# Side-chain replacements in a minibinder against a putative bacterial Trp repressor

Target, putative Trp repressor: MKSHNHSKRSNSHLMQAICSLKNEDEATAFFNDLCTPAELEAMADRWEVVPLLRKGLSYRTIHEQTGVSVTTITRVARCLSMGSGGYTLIAERLDQS

Starting minibinder, 94 residues: KSELRFQLKQLIDGFELWLEFVAKKNDEESIEVFQDLMEMFINLFEKNGGKKQAKEAKKMSKKAAKEYKKGNMKGIKEILEFLKKLLKEFEKQQ

The site comprised two stretches of the target. Binder helix 1 lay mainly against target Leu53 to Arg60, which included a short loop, and also reached target Val70. Binder helix 2 ran along target Thr71 to Met82, past the positively charged Arg75 and Arg78.

Nothing was measured in the laboratory: all structures and effects on binding were computed predictions. Each mutant was built on and compared with the baseline, the best design up to that point. All replacements were in the binder.

## 1. p.Glu20Pro/p.Asp36Glu

Glu20 in helix 1 formed a salt bridge with target Arg60, and Asp36 in helix 2 paired with target Arg75 and Arg78. The mutant was predicted to weaken binding and was dropped. It could not be placed reliably on the target. Proline removed a charge and may have distorted the helix, although the longer Glu36 could also have contributed.

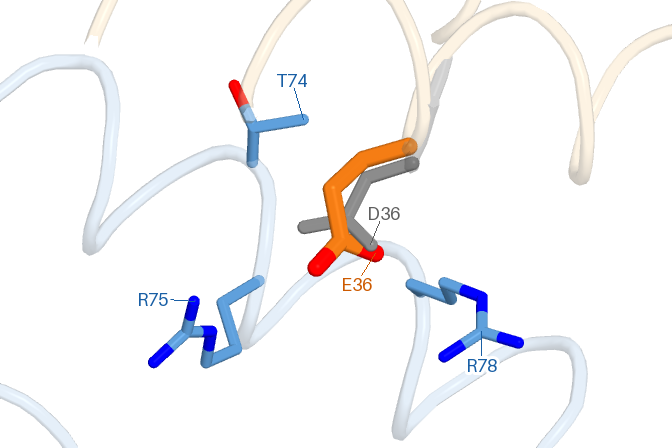
The p.Asp36Glu replacement near target Thr74, Arg75 and Arg78, with the old side chain gray, the new one orange and target residues blue. Throughout, dashed lines are the polar contacts of just the one model drawn; a bond that most other predictions lack is treated as absent in the text.

## 2. p.Met40Arg/p.Lys47Asn

In helix 2, Met40 rested against target Ala77 and Arg78, while Lys47 hydrogen-bonded to the backbone of target Ser81. Predicted affinity fell, and the baseline stood. No dependable binding geometry emerged. Arg40 plausibly brought an unwelcome positive charge beside target Arg78, and Asn47 may have been too short to reach the backbone.

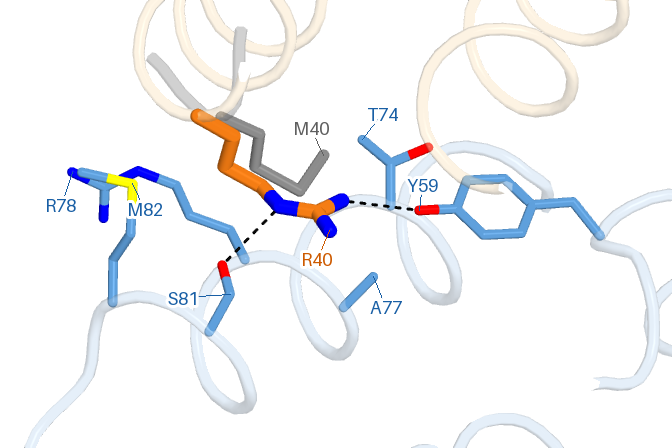
The p.Met40Arg replacement with target Tyr59, Thr74, Ala77, Arg78, Ser81 and Met82.

## 3. p.Asp13Met/p.Glu32Trp

Asp13 in helix 1 lay against target Ser58 and Tyr59 and hydrogen-bonded to the backbone of target Tyr59 and Arg60. Glu32 in helix 2 only grazed target Arg75. Predicted affinity decreased, so neither replacement was kept. The modelled arrangement was uncertain. A carboxylate suits the exposed backbone amides at the start of a helix, where target Tyr59 sat, and methionine was probably a poor substitute.

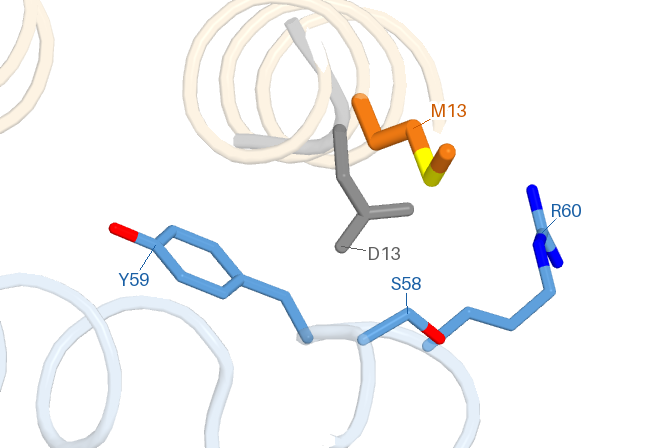
The p.Asp13Met replacement beside target Ser58, Tyr59 and Arg60.

## 4. p.Asp13Trp/p.Lys47Gln

Both original residues bonded to the target backbone, Asp13 at Tyr59 and Arg60, and Lys47 at Ser81. The pair of replacements was predicted to weaken binding and was discarded. The complex was too uncertain for contacts to be assigned. Tryptophan could not accept hydrogen bonds as aspartate had, a likely cost that could not be separated from that of Gln47.

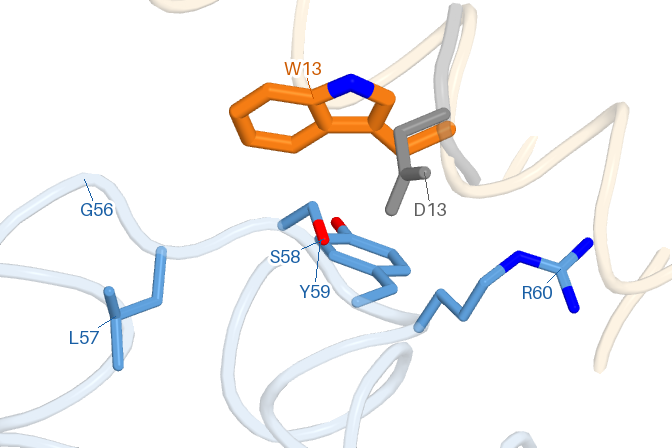
The p.Asp13Trp replacement alongside target Gly56 to Arg60.

## 5. p.Gln10Phe/p.Asp13Leu

Gln10 hydrogen-bonded to the backbone of target Leu53, one helical turn from the bonds between Asp13 and target Tyr59 and Arg60. Predicted affinity fell sharply, leaving the baseline unchanged. No credible docking was obtained. With both side chains nonpolar, helix 1 had presumably lost its means of gripping the backbone around the target loop.

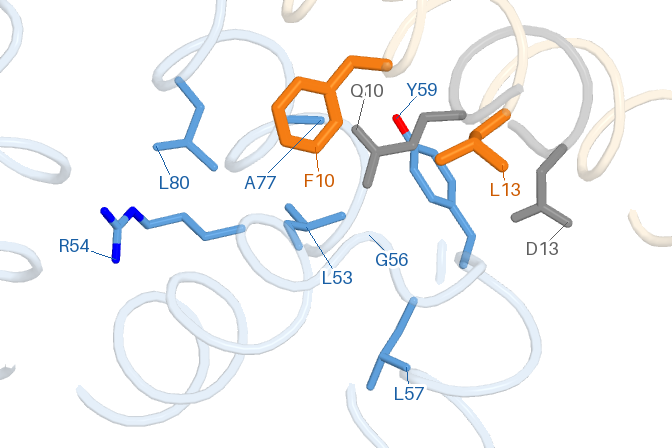
The p.Gln10Phe/p.Asp13Leu replacements with target Leu53, Arg54, Gly56, Leu57, Tyr59, Ala77 and Leu80.

## 6. p.Leu17Tyr/p.Met40Asp

Leu17 in helix 1 nestled against target Tyr59, Arg60 and Val70, and Met40 covered target Ala77 and Arg78. This mutant had lower predicted affinity and was set aside. Its position on the target was unresolved. Tyrosine may have crowded the space that leucine filled, while aspartate offered little nonpolar surface despite a charge complementary to target Arg78.

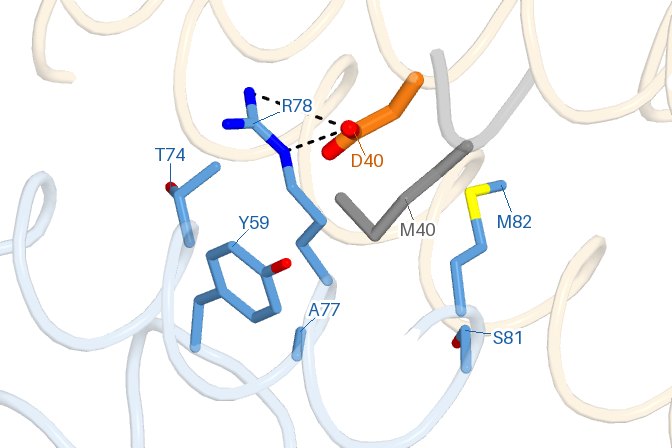
The p.Met40Asp replacement with target Tyr59, Thr74, Ala77, Arg78, Ser81 and Met82.

## 7. p.Phe6Leu/p.Gln10Val

Phe6 in helix 1 had no persistent target contact, whereas Gln10 bonded to the backbone of target Leu53. Binding was predicted to weaken, and the baseline was retained. Leu6 made no steady contact either, and Val10 leaned on target Tyr59. That packing apparently did not compensate for the lost hydrogen bond.

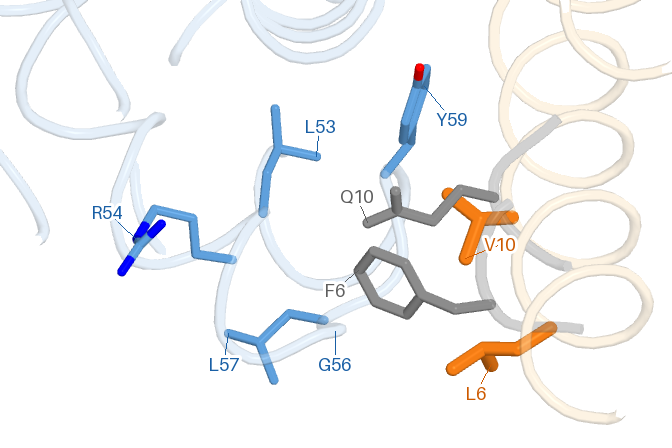
The p.Phe6Leu/p.Gln10Val replacements near target Leu53, Arg54, Gly56, Leu57 and Tyr59.

## 8. p.Phe6Met/p.Glu67Met

Neither Phe6 in helix 1 nor Glu67 in helix 3 touched the target consistently. Predicted affinity rose, and the mutant became the baseline. Met6 settled against target Gly56, as did binder Gln10, while Met67 stayed off the interface. Flexible methionine may have fitted against the loop better than phenylalanine or leucine, but an indirect contribution from Met67 could not be excluded.

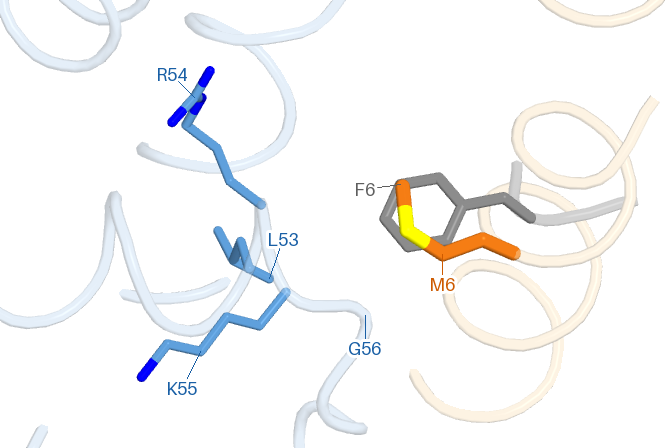
The p.Phe6Met replacement beside target Leu53, Arg54, Lys55 and Gly56.

## 9. p.Glu29Gly/p.Leu37Ala

In helix 2, Glu29 touched and hydrogen-bonded to target Thr71, and Leu37 lay against target Thr74. A decrease in predicted affinity ruled the mutant out. Gly29 had no lasting contact, and Ala37 only brushed target Thr74. The smaller side chains probably left this surface poorly covered, and glycine may also have loosened the helix.

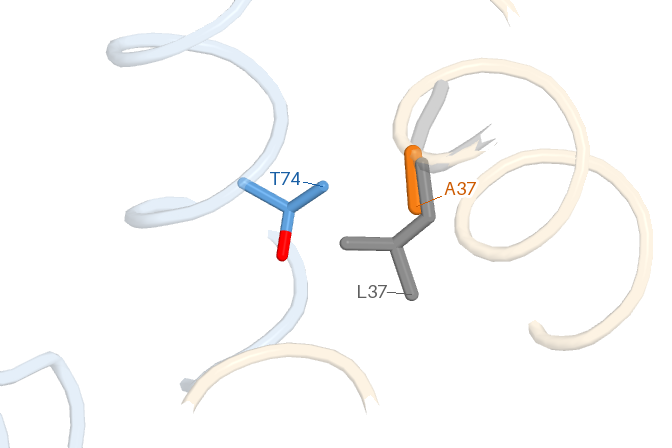
The p.Leu37Ala replacement opposite target Thr74.

## 10. p.Phe21Tyr/p.Glu29Tyr

Phe21 in helix 1 made marginal contact with target Arg60, and Glu29 bonded to target Thr71. The replacements were predicted to weaken binding and were not carried forward. Tyr21 had no steady partner, and Tyr29 merely skimmed target Val70 and Thr71. Like glycine, tyrosine at position 29 seemed unable to reproduce the close contact made by glutamate.

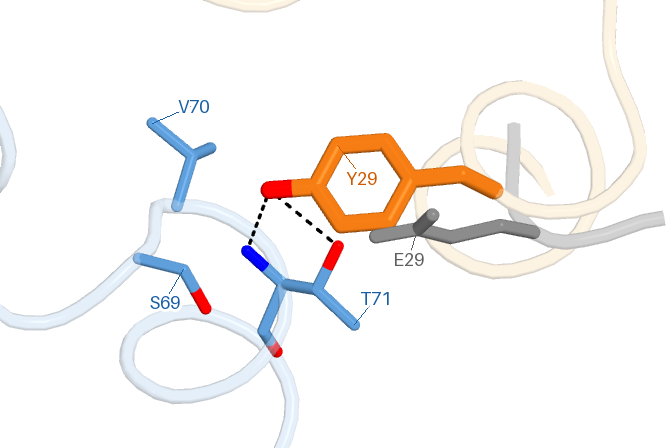
The p.Glu29Tyr replacement near target Ser69, Val70 and Thr71.

## 11. p.Leu17Ser/p.Val33Tyr

Leu17 contacted target Tyr59, Arg60 and Val70, while Val33 in helix 2 sat against target Thr71 and Thr74. Predicted affinity decreased greatly, and the baseline stood. The binder had no well-defined placement. Serine probably stripped away nonpolar packing, and tyrosine may have been too large for the space beside the threonines.

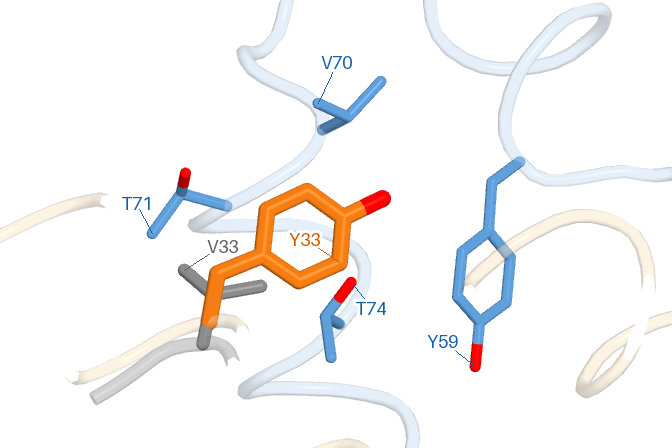
The p.Val33Tyr replacement with target Tyr59, Val70, Thr71 and Thr74.

## 12. p.Val33Thr/p.Met40Ile

Val33 rested on target Thr71 and Thr74, and Met40 on target Ala77 and Arg78. This combination was predicted to strengthen binding and was adopted as the baseline. Thr33 hydrogen-bonded to target Thr71 while still touching Thr74, and Ile40 kept the partners of methionine. Binder Glu39 gained packing against target Arg78, and binder Asn43 a bond to the backbone of target Ser81. Threonine added a hydroxyl within a valine-like shape, and isoleucine preserved nonpolar character, so either or both could have helped.

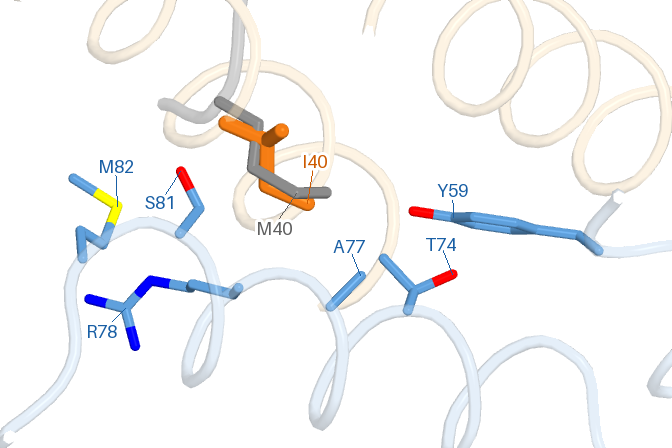
The p.Met40Ile replacement with target Tyr59, Thr74, Ala77, Arg78, Ser81 and Met82.

## 13. p.Gln10Trp/p.Ile40Glu

In this baseline, Gln10 bonded to the backbone of target Leu53 and Leu57 and touched target Gly56 and Tyr59. Ile40 lay against target Ala77 and Arg78. Predicted affinity fell steeply, and the mutant was rejected. No trustworthy complex was modelled. Bulky tryptophan probably could not mimic the glutamine amide, and glutamate put a charge where nonpolar packing had been.

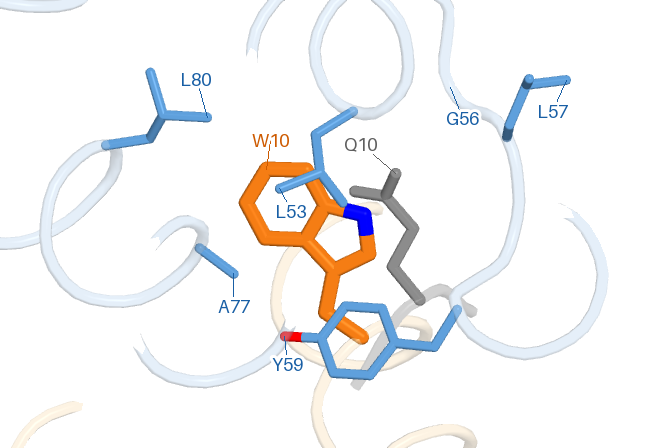
The p.Gln10Trp replacement with target Leu53, Gly56, Leu57, Tyr59, Ala77 and Leu80.

## 14. p.Lys1Ser/p.Phe41Thr

Lys1 at the N terminus and Phe41 in helix 2 both lacked stable target contacts. Predicted affinity increased, making this mutant the baseline. Neither new residue engaged the target. Binder Leu37 gained contact with target Tyr59, while binder Glu29 lost its hydrogen bond to target Thr71 but still touched it. The helices may have settled differently, but the contacts did not clearly explain the gain.

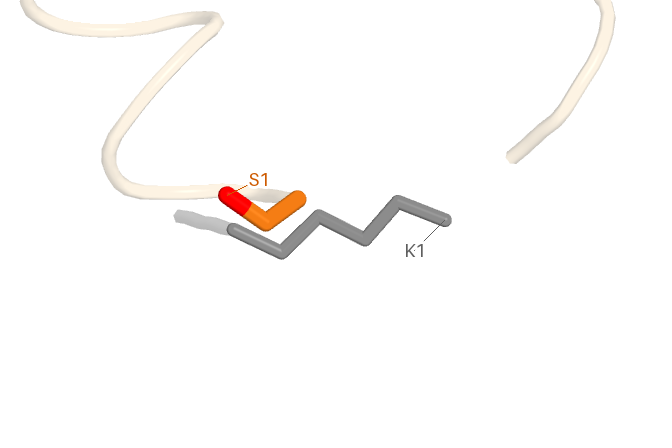
The p.Lys1Ser replacement, with no target residue close enough to be drawn.

## 15. p.Phe21Glu/p.Asn43His

Phe21 grazed target Arg60. Asn43 in helix 2 bonded to the backbone and side chain of target Ser81 and touched target Met82. Predicted affinity was essentially unchanged, so the baseline was kept. Glu21 brushed target His63, and His43 retained the backbone bond while resting on target Ser81 and Met82.

Elsewhere, binder Asp13 gained a salt bridge to target Arg60, and binder Leu17 and Thr33 gained packing against target His63 and Thr71, respectively. Binder Ile40 and Lys47 lost their contacts with target Ser81. These shifts appeared to cancel.

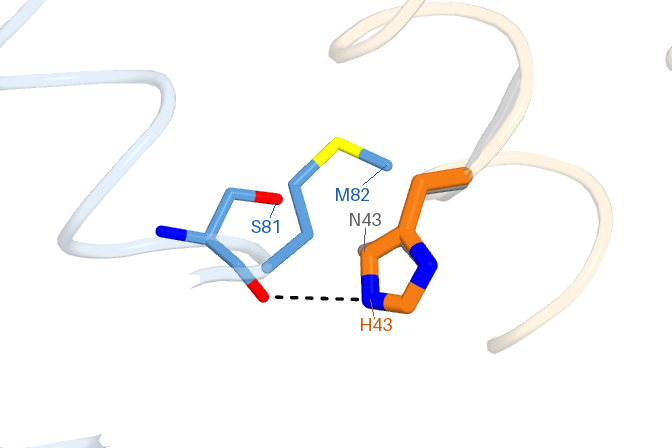
The p.Asn43His replacement beside target Ser81 and Met82.

## 16. p.Asp36Leu/p.Glu39Val

Asp36 formed salt bridges with target Arg75 and Arg78, and Glu39 in helix 2 lay against target Arg78 and Met82. Predicted affinity held roughly level, and the mutant was not adopted. Leu36 packed against target Thr74, Arg75 and Arg78, while Val39 touched only target Met82.

Binder Glu32 now paired with target Arg75 and binder Glu29 again bonded to target Thr71, but binder Ile40 lost its packing and binder Asn43 its hydrogen bonds at target Ser81. Nonpolar contact with the long arginine side chains, together with the new charge pair, may have offset the lost salt bridges.

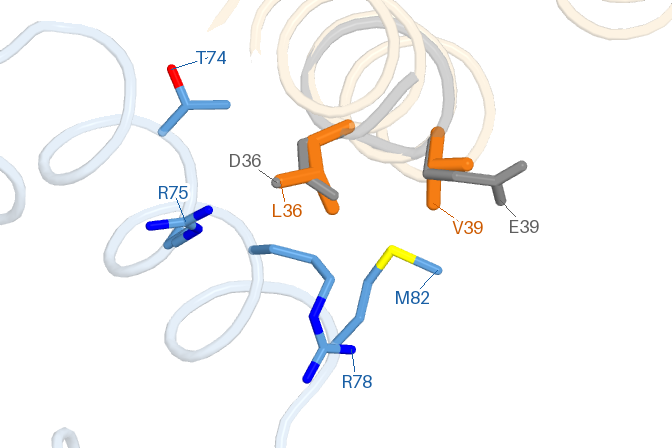
The p.Asp36Leu/p.Glu39Val replacements with target Thr74, Arg75, Arg78 and Met82.

## 17. p.Gln10Phe/p.Asp13Leu

The replacements of mutant 5 recurred on the current baseline, where Gln10 bonded to the backbone of target Leu53 and Leu57, and Asp13 to that of target Tyr59 and Arg60. They were predicted to weaken binding markedly and were discarded. Again no reliable placement was found, suggesting that the intervening gains could not substitute for these polar anchors.

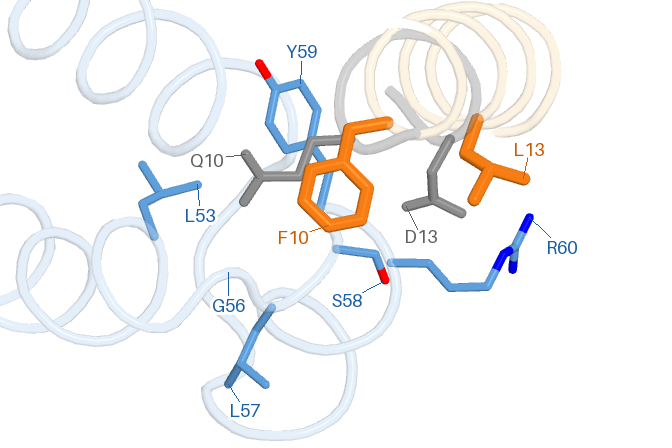
The p.Gln10Phe/p.Asp13Leu replacements with target Leu53 and Gly56 to Arg60.

## Final design and target preferences

Mutant 14 was the best design, carrying p.Lys1Ser/p.Phe6Met/p.Val33Thr/p.Met40Ile/p.Phe41Thr/p.Glu67Met. Its interface was modelled with confidence, and its predicted affinity was far above that of the starting binder.

Final sequence: SSELRMQLKQLIDGFELWLEFVAKKNDEESIETFQDLMEITINLFEKNGGKKQAKEAKKMSKKAAKMYKKGNMKGIKEILEFLKKLLKEFEKQQ

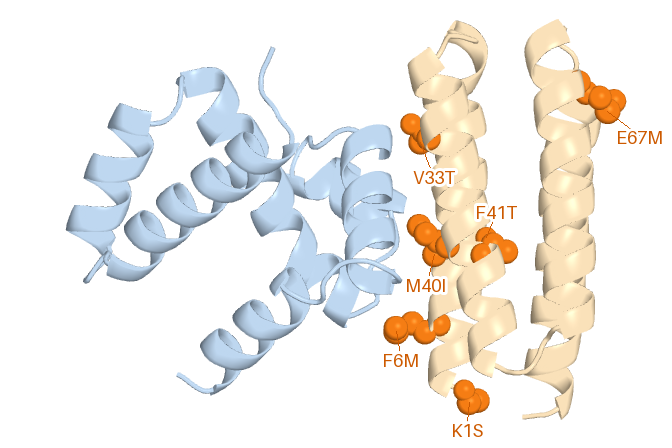
The whole final complex, with the target pale blue, the binder pale orange and side chains that differ from the start as orange spheres.

Because replacements came in pairs, preferences at single positions remained inferences. In binder helix 1, the predictions favored Gln10 and Asp13 as hydrogen-bonding partners for the backbone in and around the target loop. They also favored a medium-sized nonpolar residue at position 17 against target Tyr59 and Val70, flexible Met6 beside target Gly56, and Glu20 opposite target Arg60.

In binder helix 2, they favored Glu29 and a compact Thr33 at target Thr71, Leu37 against target Tyr59 and Thr74, and nonpolar Ile40 over target Ala77 and Arg78. Binder Asn43 and Lys47 supplied hydrogen bonds at target Ser81. There was more latitude elsewhere: Leu36 with Val39, and Glu21 with His43, left predicted affinity about the same.

The predictions argued against hydrophobic or aromatic residues at binder positions 10 and 13, either charge at 40, serine at 17, tyrosine at 17, 29 or 33, proline at 20, and shrinking 29 and 37 together.